## Starting design

The target was a bacterial protein containing a NifU N-terminal domain, a family associated with iron-sulfur cluster assembly. The binder was a nanobody. Residues are numbered sequentially along each chain, not by an antibody scheme.

Target: MQKNEYAENTDSLQKPKNMYRMNDPDGSAYIKGLCGDSMEMYLVIQDDFVKETSFFTDGCTVSIACGATVTMLAKGKRVMDVLRLSPADVLAVLPDLPEGNVHCAILAIMTLHKALADYLLSRQA

Starting nanobody: QVQLQESGGGLVQAGGSLRLSCAASGSIFDYYAMTWYRQAPGKQREWVATMIDDTFFIYASSVEGRFTLSRDNAKNTVYLQMNSLKPEDTAVYYCNLIQGGDSYWGQGTQVTVSS

Predicted structure:
Amino acid sequence: MQKNEYAENTDSLQKPKNMYRMNDPDGSAYIKGLCGDSMEMYLVIQDDFVKETSFFTDGCTVSIACGATVTMLAKGKRVMDVLRLSPADVLAVLPDLPEGNVHCAILAIMTLHKALADYLLSRQA
Amino acid sequence: QVQLQESGGGLVQAGGSLRLSCAASGSIFDYYAMTWYRQAPGKQREWVATMIDDTFFIYASSVEGRFTLSRDNAKNTVYLQMNSLKPEDTAVYYCNLIQGGDSYWGQGTQVTVSS
């Protein structure tokens, strides 16, 4: 079993509570990754801090885990500190992520950064 | 500063159950990841299960359907309910907490499953 070793709880049709599309974010983004999975990120920013986050993905359990991880790491951070988050930070939380799924961590971080860029550009407008 | 204390290990017969606890104390964030690892003598440490921000739980395929994570919101404690235990589950179980990019480890609790 050297591919994806992650499994959801069998009781669980559970999704992370923050896996939803947010209606009125301060910044948002969508990226369709090279694998065909998509990732959406939504940010609420107050006083230069990430106050709320949500994400949505049509991907597998690994994509869900990556989205959940990225939003957890971003929540409560100052906007400029969110820019320092990298796929390595995601991999530190998700041990033994299969090599074939590392692109999911990359996709989640790219989508987060794009959502942040959306916020920063909308402030200028 | 964060301290983690595992508890709930012990000796149990195959097919039995144990509930492990990982209690966190100190400066704990509201948003953290908690992971269980295990290590048998002479073997590499193996990932078991992860809770992400108390909203999503993922498991190694070797334990899926048998082990369940849960959290007591009031106590900063994460539980690992281990059912249908097998001799190959015998190991020292460690909890790991990641918050704000920092990683913290407990001392471990021994689980021994006899045939």
């Amino acid at each position: 079993m050297q591919k994806n070793e992650y499994a959801e709880n069998t009781d669980s049709l559970q999704k992370p509570k923050n896996m939803y599309r947010m209606n009125d974010p301060d910044g948002s983004a969508y990226i369709k990754g090279l694998c065909g999975d998509s990732m959406e990120m939504y940010l609420v920013i107050q006083d230069d801090f990430v106050k709320e986050t949500s994400f949505f993905t049509d991907g597998c359990t690994v994509s869900i885990a990556c989205g959940a991880t990225v939003t957890m790491l971003a929540k409560g951070k100052r906007v400029m500190d969110v820019l320092r988050l990298s796929p390595a930070d995601v991999l530190a939380v998700l041990p033994d992520l299969p090599e074939g799924n590392v692109h999911c961590a990359i996709l989640a971080i790219m989508t987060l950064h794009k959502a942040l860029a959306d916020y920063l550009l909308s402030r200028q407008a | 500063q964060v301290q983690l204390q595992e508890s709930g290990g012990g000796l149990v017969q195959a097919g039995g159950s144990l509930r492990l606890s990982c209690a966190a104390s100190g400066s704990i964030f509201d948003y953290y990841a908690m992971t269980w690892y295990r290590q048998a003598p002479g073997k590499q440490r193996e990932w078991v299960a992860t809770m992400i921000d108390d909203t999503f739980f993922i498991y190694a395929s070797s334990v899926e359907g048998r082990f369940t994570l849960s959290r007591d919101n009031a106590k900063n404690t994460v539980y690992l309910q281990m059912n249908s235990l097998k001799p190959e589950d015998t190991a020292v179980y460690y909890c790991n907490l990641i918050q704000g990019g920092d990683s913290y480890w407990g001392q471990g609790t021994q689980v021994t499953v006899s045939s």

All structures and binding effects described here were computed, not measured.

The nanobody sat side-on, using CDR2 and framework. Its Ile52 lay against the target's helical Ala65, Ala68 and Met72, while its Phe56 bridged that helix and the target's N-terminal loop. Binder Tyr59 and Ser61 formed backbone hydrogen bonds with target Ala7 and Glu5, and binder Tyr37 and Trp47 covered target Pro95. CDR1 reached target Met72 and Lys75, and CDR3 met target Val93.

## Trial 1: A33N and F57Y

Ala33 in CDR1 rested on target Met72, and Phe57 in CDR2 on target Gln14. The pair underperformed in silico. Asn33 kept its contact, but Tyr57 only grazed the target's loop. A new salt bridge between binder Asp54 and target Lys17 did not compensate, and neither mutation could be blamed individually.

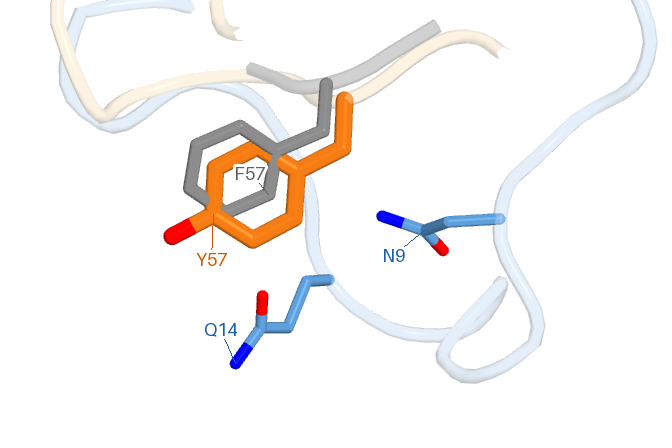
F57Y near target Asn9 and Gln14, with the old side chain gray, the new one orange and target residues blue. Only one of the repeated predictions is pictured each time, with dashes for its possible hydrogen bonds; the text follows the consensus of the predictions, so the two can differ.

## Trial 2: A33S

A hydroxyl was added to Ala33, beside target Met72. The mutation was predicted to be tolerated, with no clear gain, and was not kept. Ser33 still met the methionine, probably because it took up little extra room.

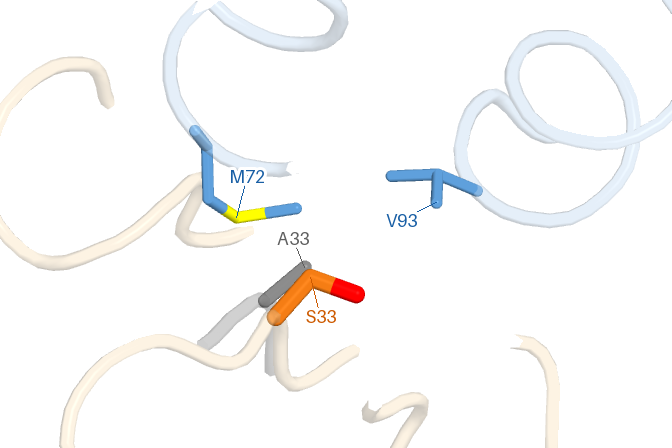
A33S with target Met72 and Val93.

## Trial 3: T55N and F56R

In CDR2, Thr55 touched target Lys17, and Phe56 lay among target Glu8, Pro16, Ile64 and Ala65. This variant was predicted to bind far more weakly, and no reliable complex emerged. A charged arginine in a largely nonpolar site was a plausible cause, though the pair could not be separated here.

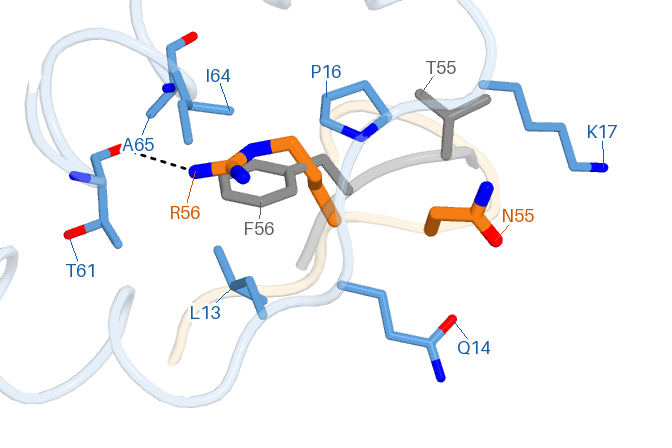
T55N and F56R with target Pro16, Lys17, Ile64 and Ala65.

## Trial 4: F57D

Aspartate replaced the Phe57 ring that leaned on target Gln14. Predicted binding was essentially unchanged, so the starting design stayed. Asp57 made no lasting contact, while binder Glu46 and Trp47 gained hydrogen bonds to target Asn4 and the Asp54 salt bridge reappeared. The ring seemed dispensable.

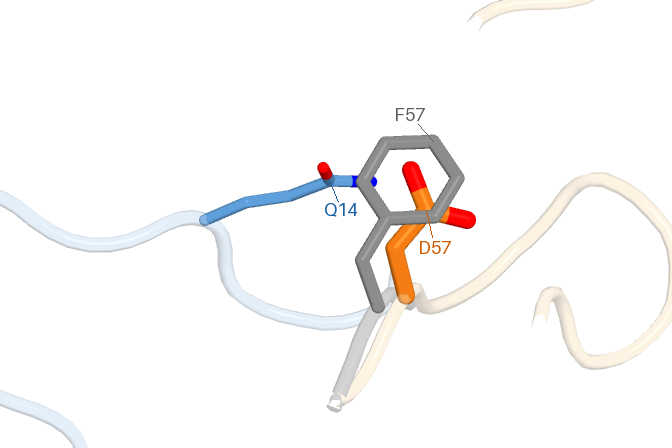
F57D beside target Gln14.

## Trial 5: F56K

Lysine replaced Phe56 between the target's Pro16 and helical Ile64 and Ala65. The mutation was expected to hurt severely. The nanobody had no dependable placement, suggesting that this hydrophobic patch could not accept a charged amine in place of a ring.

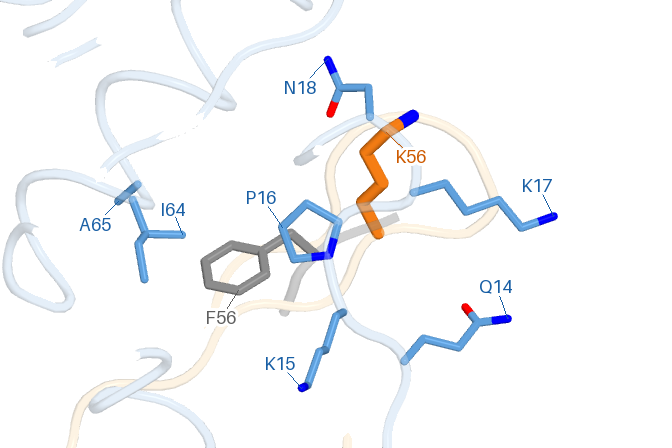
F56K with target Pro16, Ile64 and Ala65.

## Trial 6: D53T and I58T

Two CDR2 residues became threonine: Asp53, against target Met72, and Ile58, against target Tyr6. Together they were predicted to be highly damaging, leaving the binding mode unresolved. Reduced nonpolar cover for the tyrosine may have contributed, as may the loss of the aspartate.

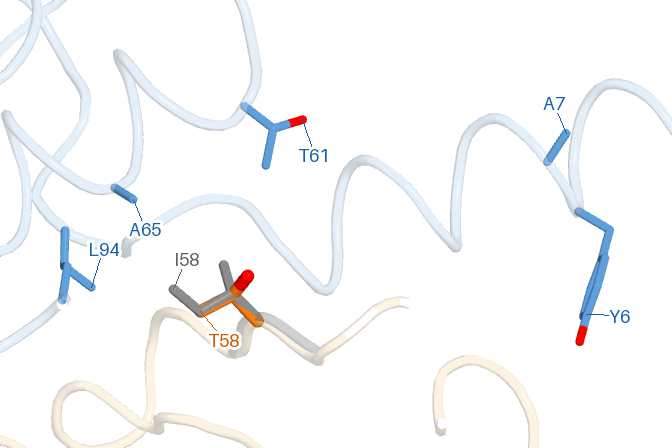
I58T with target Tyr6, Ala65 and Leu94.

## Trial 7: Y32V and I58A

Tyr32 in CDR1 only brushed target Met72, whereas Ile58 sat against target Tyr6. Shrinking both gave a variant that underperformed badly in silico, without a convincing docked structure. Alanine probably left a gap beside the target's tyrosine, although Tyr32 might also have supported its own loop.

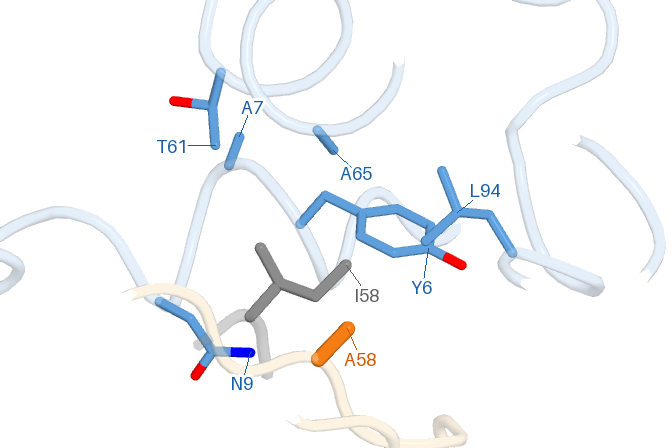
I58A with target Tyr6, Ala65 and Leu94.

## Trial 8: F56L and F57M

Aliphatic side chains replaced Phe56, at the target's loop-helix junction, and Phe57, on target Gln14. The pair was predicted to be tolerated but offered no advantage and was dropped. Leu56 met target Pro16, Ile64, Ala65 and Ala68, while Met57 skimmed target Gln14. Position 56 apparently needed hydrophobic bulk more than aromaticity.

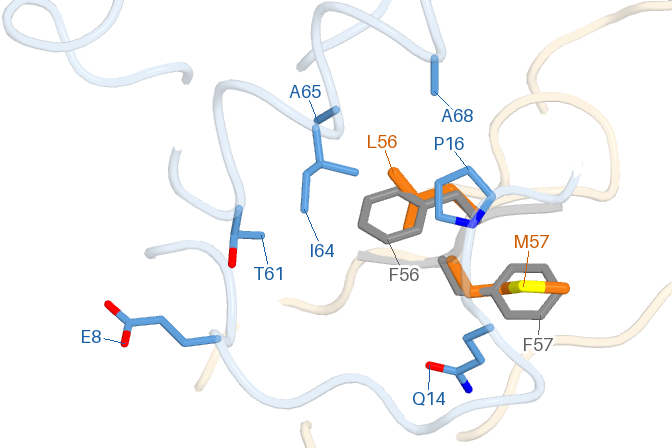
F56L and F57M with target Gln14, Pro16, Ile64, Ala65 and Ala68.

## Trial 9: Y31F and I58E

Tyr31 in CDR1 lay on target Lys75, and Ile58 on target Tyr6. Weaker binding was predicted for the double mutant, whose placement was uncertain. Putting a carboxylate into a nonpolar contact seemed a likelier cause than removing a hydroxyl, but neither was tested alone.

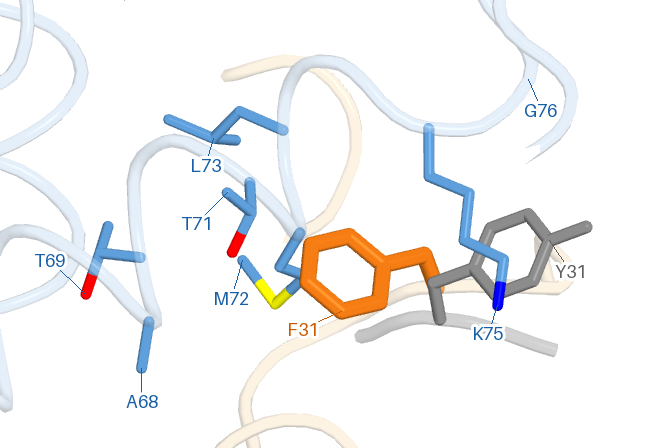
Y31F, laid onto the earlier design's pose, with target Met72 and Lys75.

## Trial 10: A33V

Valine added two methyl groups to Ala33, next to target Met72. This was predicted to be very damaging, and no trustworthy complex formed. Since serine had fitted, the likely problem was a branched side chain crowding a tight space.

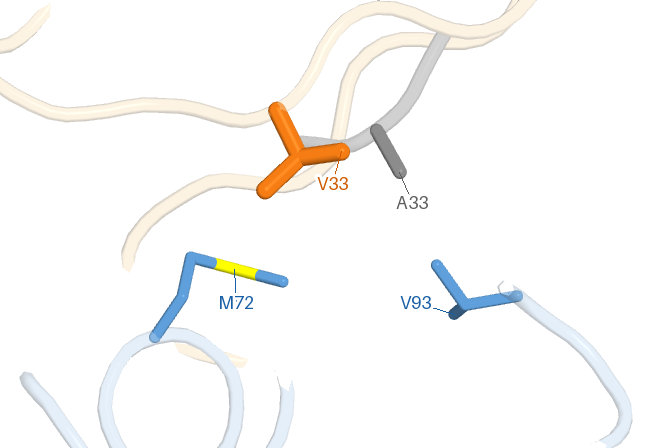
A33V with target Met72 and Val93.

## Trial 11: I58T

Ile58, the partner of target Tyr6, became threonine, this time alone. The mutation was expected to hurt. Thr58 only grazed target Leu94, and the nanobody shifted, parting its Tyr37 from target Pro95 and its Trp47 from target Tyr6, despite new contacts elsewhere. Isoleucine's larger nonpolar surface probably helped seat the framework.

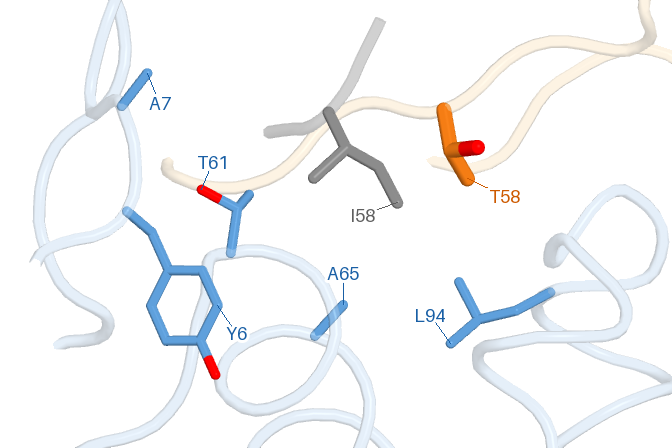
I58T with target Tyr6, Ala65 and Leu94.

## Trial 12: Y31S

Serine replaced the Tyr31 ring lying on target Lys75. The variant outperformed the starting design in silico and became the best design so far. Ser31 lightly touched target Met72 and Lys75, and binder Asp54 formed its salt bridge with target Lys17. Removing bulk may have let the nanobody settle, but the bridge had also appeared without any improvement, so the contacts did not fully explain the gain.

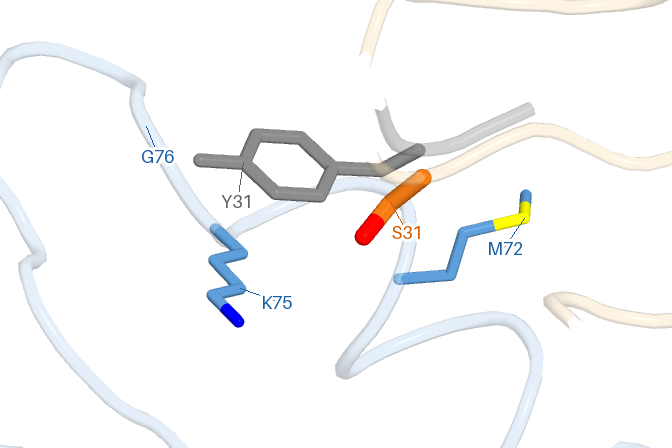
Y31S with target Met72 and Lys75.

## Trial 13: I52M and F57E

In the Y31S design, Ile52 nestled against target Ala65, Ala68 and Leu94, while Phe57 brushed target Glu8 and Gln14. Much weaker binding was predicted, with no settled binding mode. Aspartate had been tolerated at 57, so suspicion fell on flexible methionine fitting the helix poorly, though repulsion between Glu57 and target Glu8 remained possible.

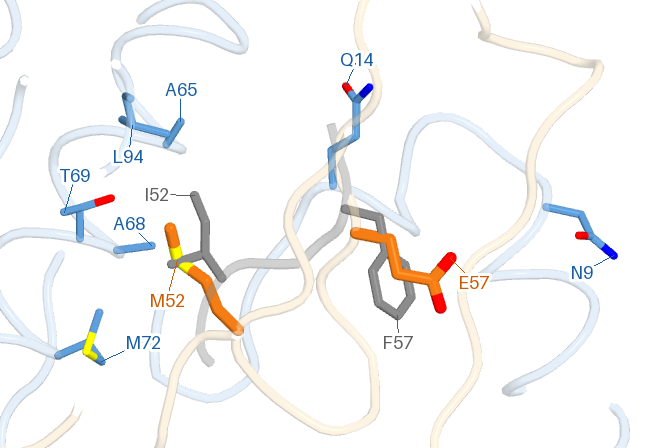
I52M and F57E with target Gln14, Ala65, Ala68 and Leu94.

## Trial 14: D53N and F56H

Asp53 now only grazed target Met72, and Phe56 still filled the site by target Pro16 and Ile64. The pair was expected to hurt greatly, and the complex could not be modelled reliably. Histidine may have been too polar for that site, although the change at 53 could also have mattered.

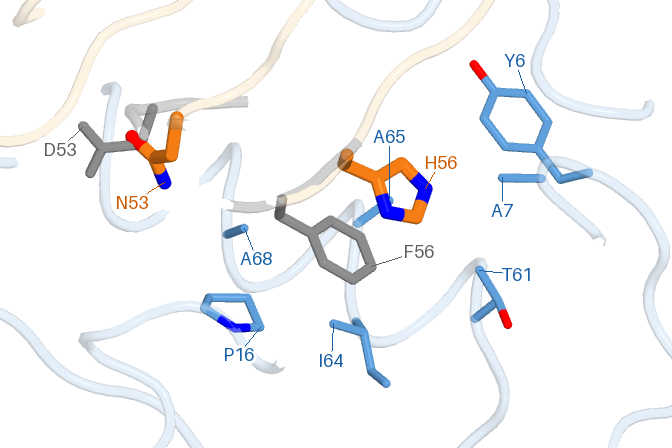
F56H and D53N with target Pro16, Ile64 and Ala65.

## Trial 15: T55N

Thr55, against target Lys17, became asparagine with Phe56 intact. The mutation was predicted to be advantageous and joined Y31S in the best design so far. Asn55 only skimmed target Gln14 and Lys17, but binder Asp53 and Asp54 drew against target Met72 and Lys17, respectively. Asparagine may have suited the CDR2 turn better, which also pointed to arginine as the problem in trial 3.

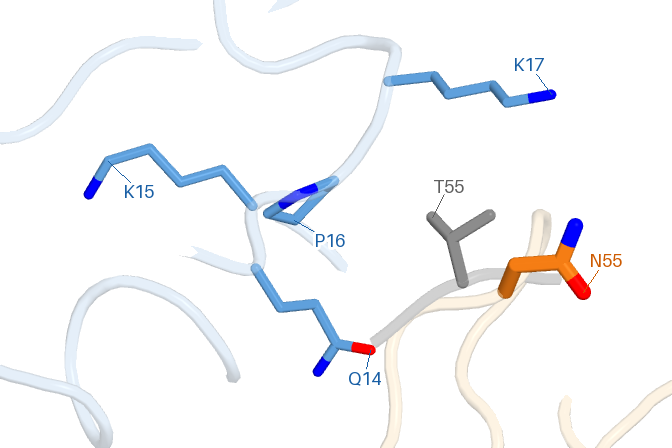
T55N with target Gln14, Pro16 and Lys17.

## Trial 16: A33S and G100N

Ala33 rested on target Met72, and Gly100 in CDR3 lay at the fringe of target Lys77. The variant was predicted to bind more tightly, and both mutations were carried forward. Ser33 and Asn100 touched the target only lightly, but binder Ile52 extended onto target Thr69 and Met72. Binder Asp54 traded its salt bridge and packing with target Lys17 for a backbone hydrogen bond. Closer seating on the helix may explain the gain. A33S had been neutral in an earlier background, but G100N was never isolated, so credit stayed with the pair.

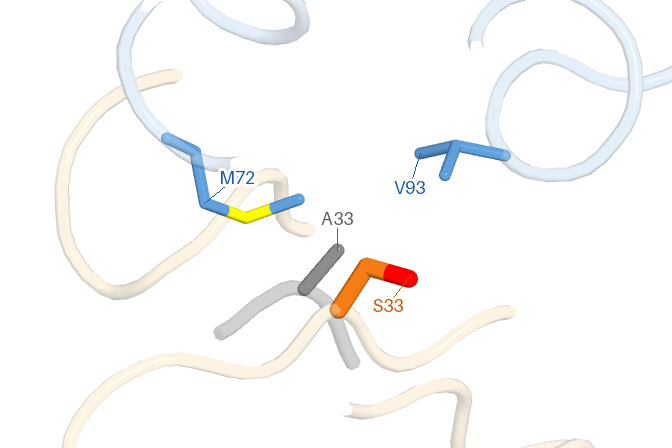
A33S with target Met72 and Val93.

## Trial 17: I52A

Alanine replaced Ile52, which now spanned target Ala65, Ala68, Thr69, Met72 and Leu94. The variant fell far behind the best design so far in silico and had no credible placement. A lone methyl group presumably could not fill this hydrophobic surface.

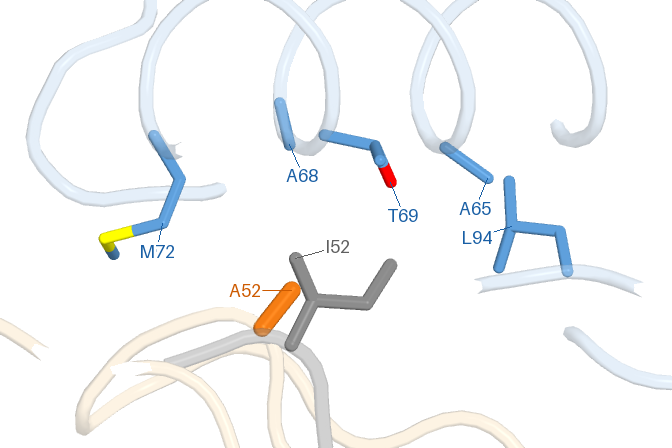
I52A with target Ala65, Ala68, Thr69, Met72 and Leu94.

## Final design

The best design overall came from trial 16 and carried Y31S, A33S, T55N and G100N. It was predicted to bind far more tightly than the start, through a confidently modelled interface. In that model, its Asn55 lay on target Pro16 and hydrogen-bonded to target Asn18 and the backbone of target Lys17.

Final nanobody: QVQLQESGGGLVQAGGSLRLSCAASGSIFDSYSMTWYRQAPGKQREWVATMIDDNFFIYASSVEGRFTLSRDNAKNTVYLQMNSLKPEDTAVYYCNLIQNGDSYWGQGTQVTVSS

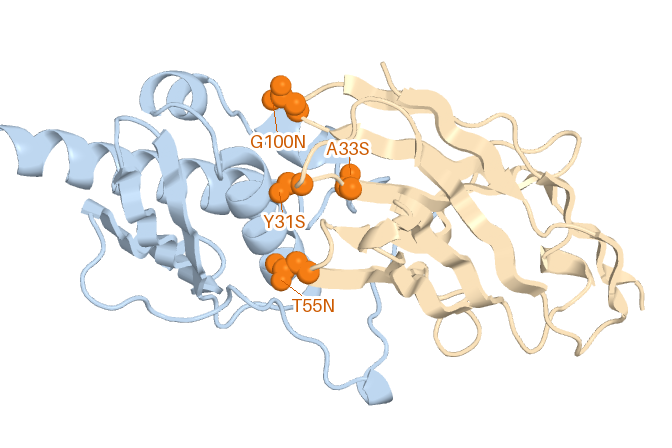
The final complex, with the target pale blue, the binder pale orange and the side chains that differ from the start as orange spheres.

## What the target wants

The predictions favor a hydrophobic CDR2 core: isoleucine at 52 against the target's helix, phenylalanine or perhaps leucine at 56 between target Pro16 and Ile64, and isoleucine at 58 against target Tyr6. Around that core, the models retained backbone pairing with the target's N-terminal loop through binder Tyr59 and Ser61, and cover of target Pro95 by binder Tyr37 and Trp47, though these positions were never varied.

At the edges, the predictions favor serine at 31, alanine or serine at 33, and asparagine at 55. Position 57 appeared permissive, while Asn100 was supported only alongside Ser33. Asp53 was changed only in damaging pairs, so keeping it is the cautious choice. The predictions argue against positive charge at 56, smaller or polar residues at 58, truncation at 52 and branching at 33.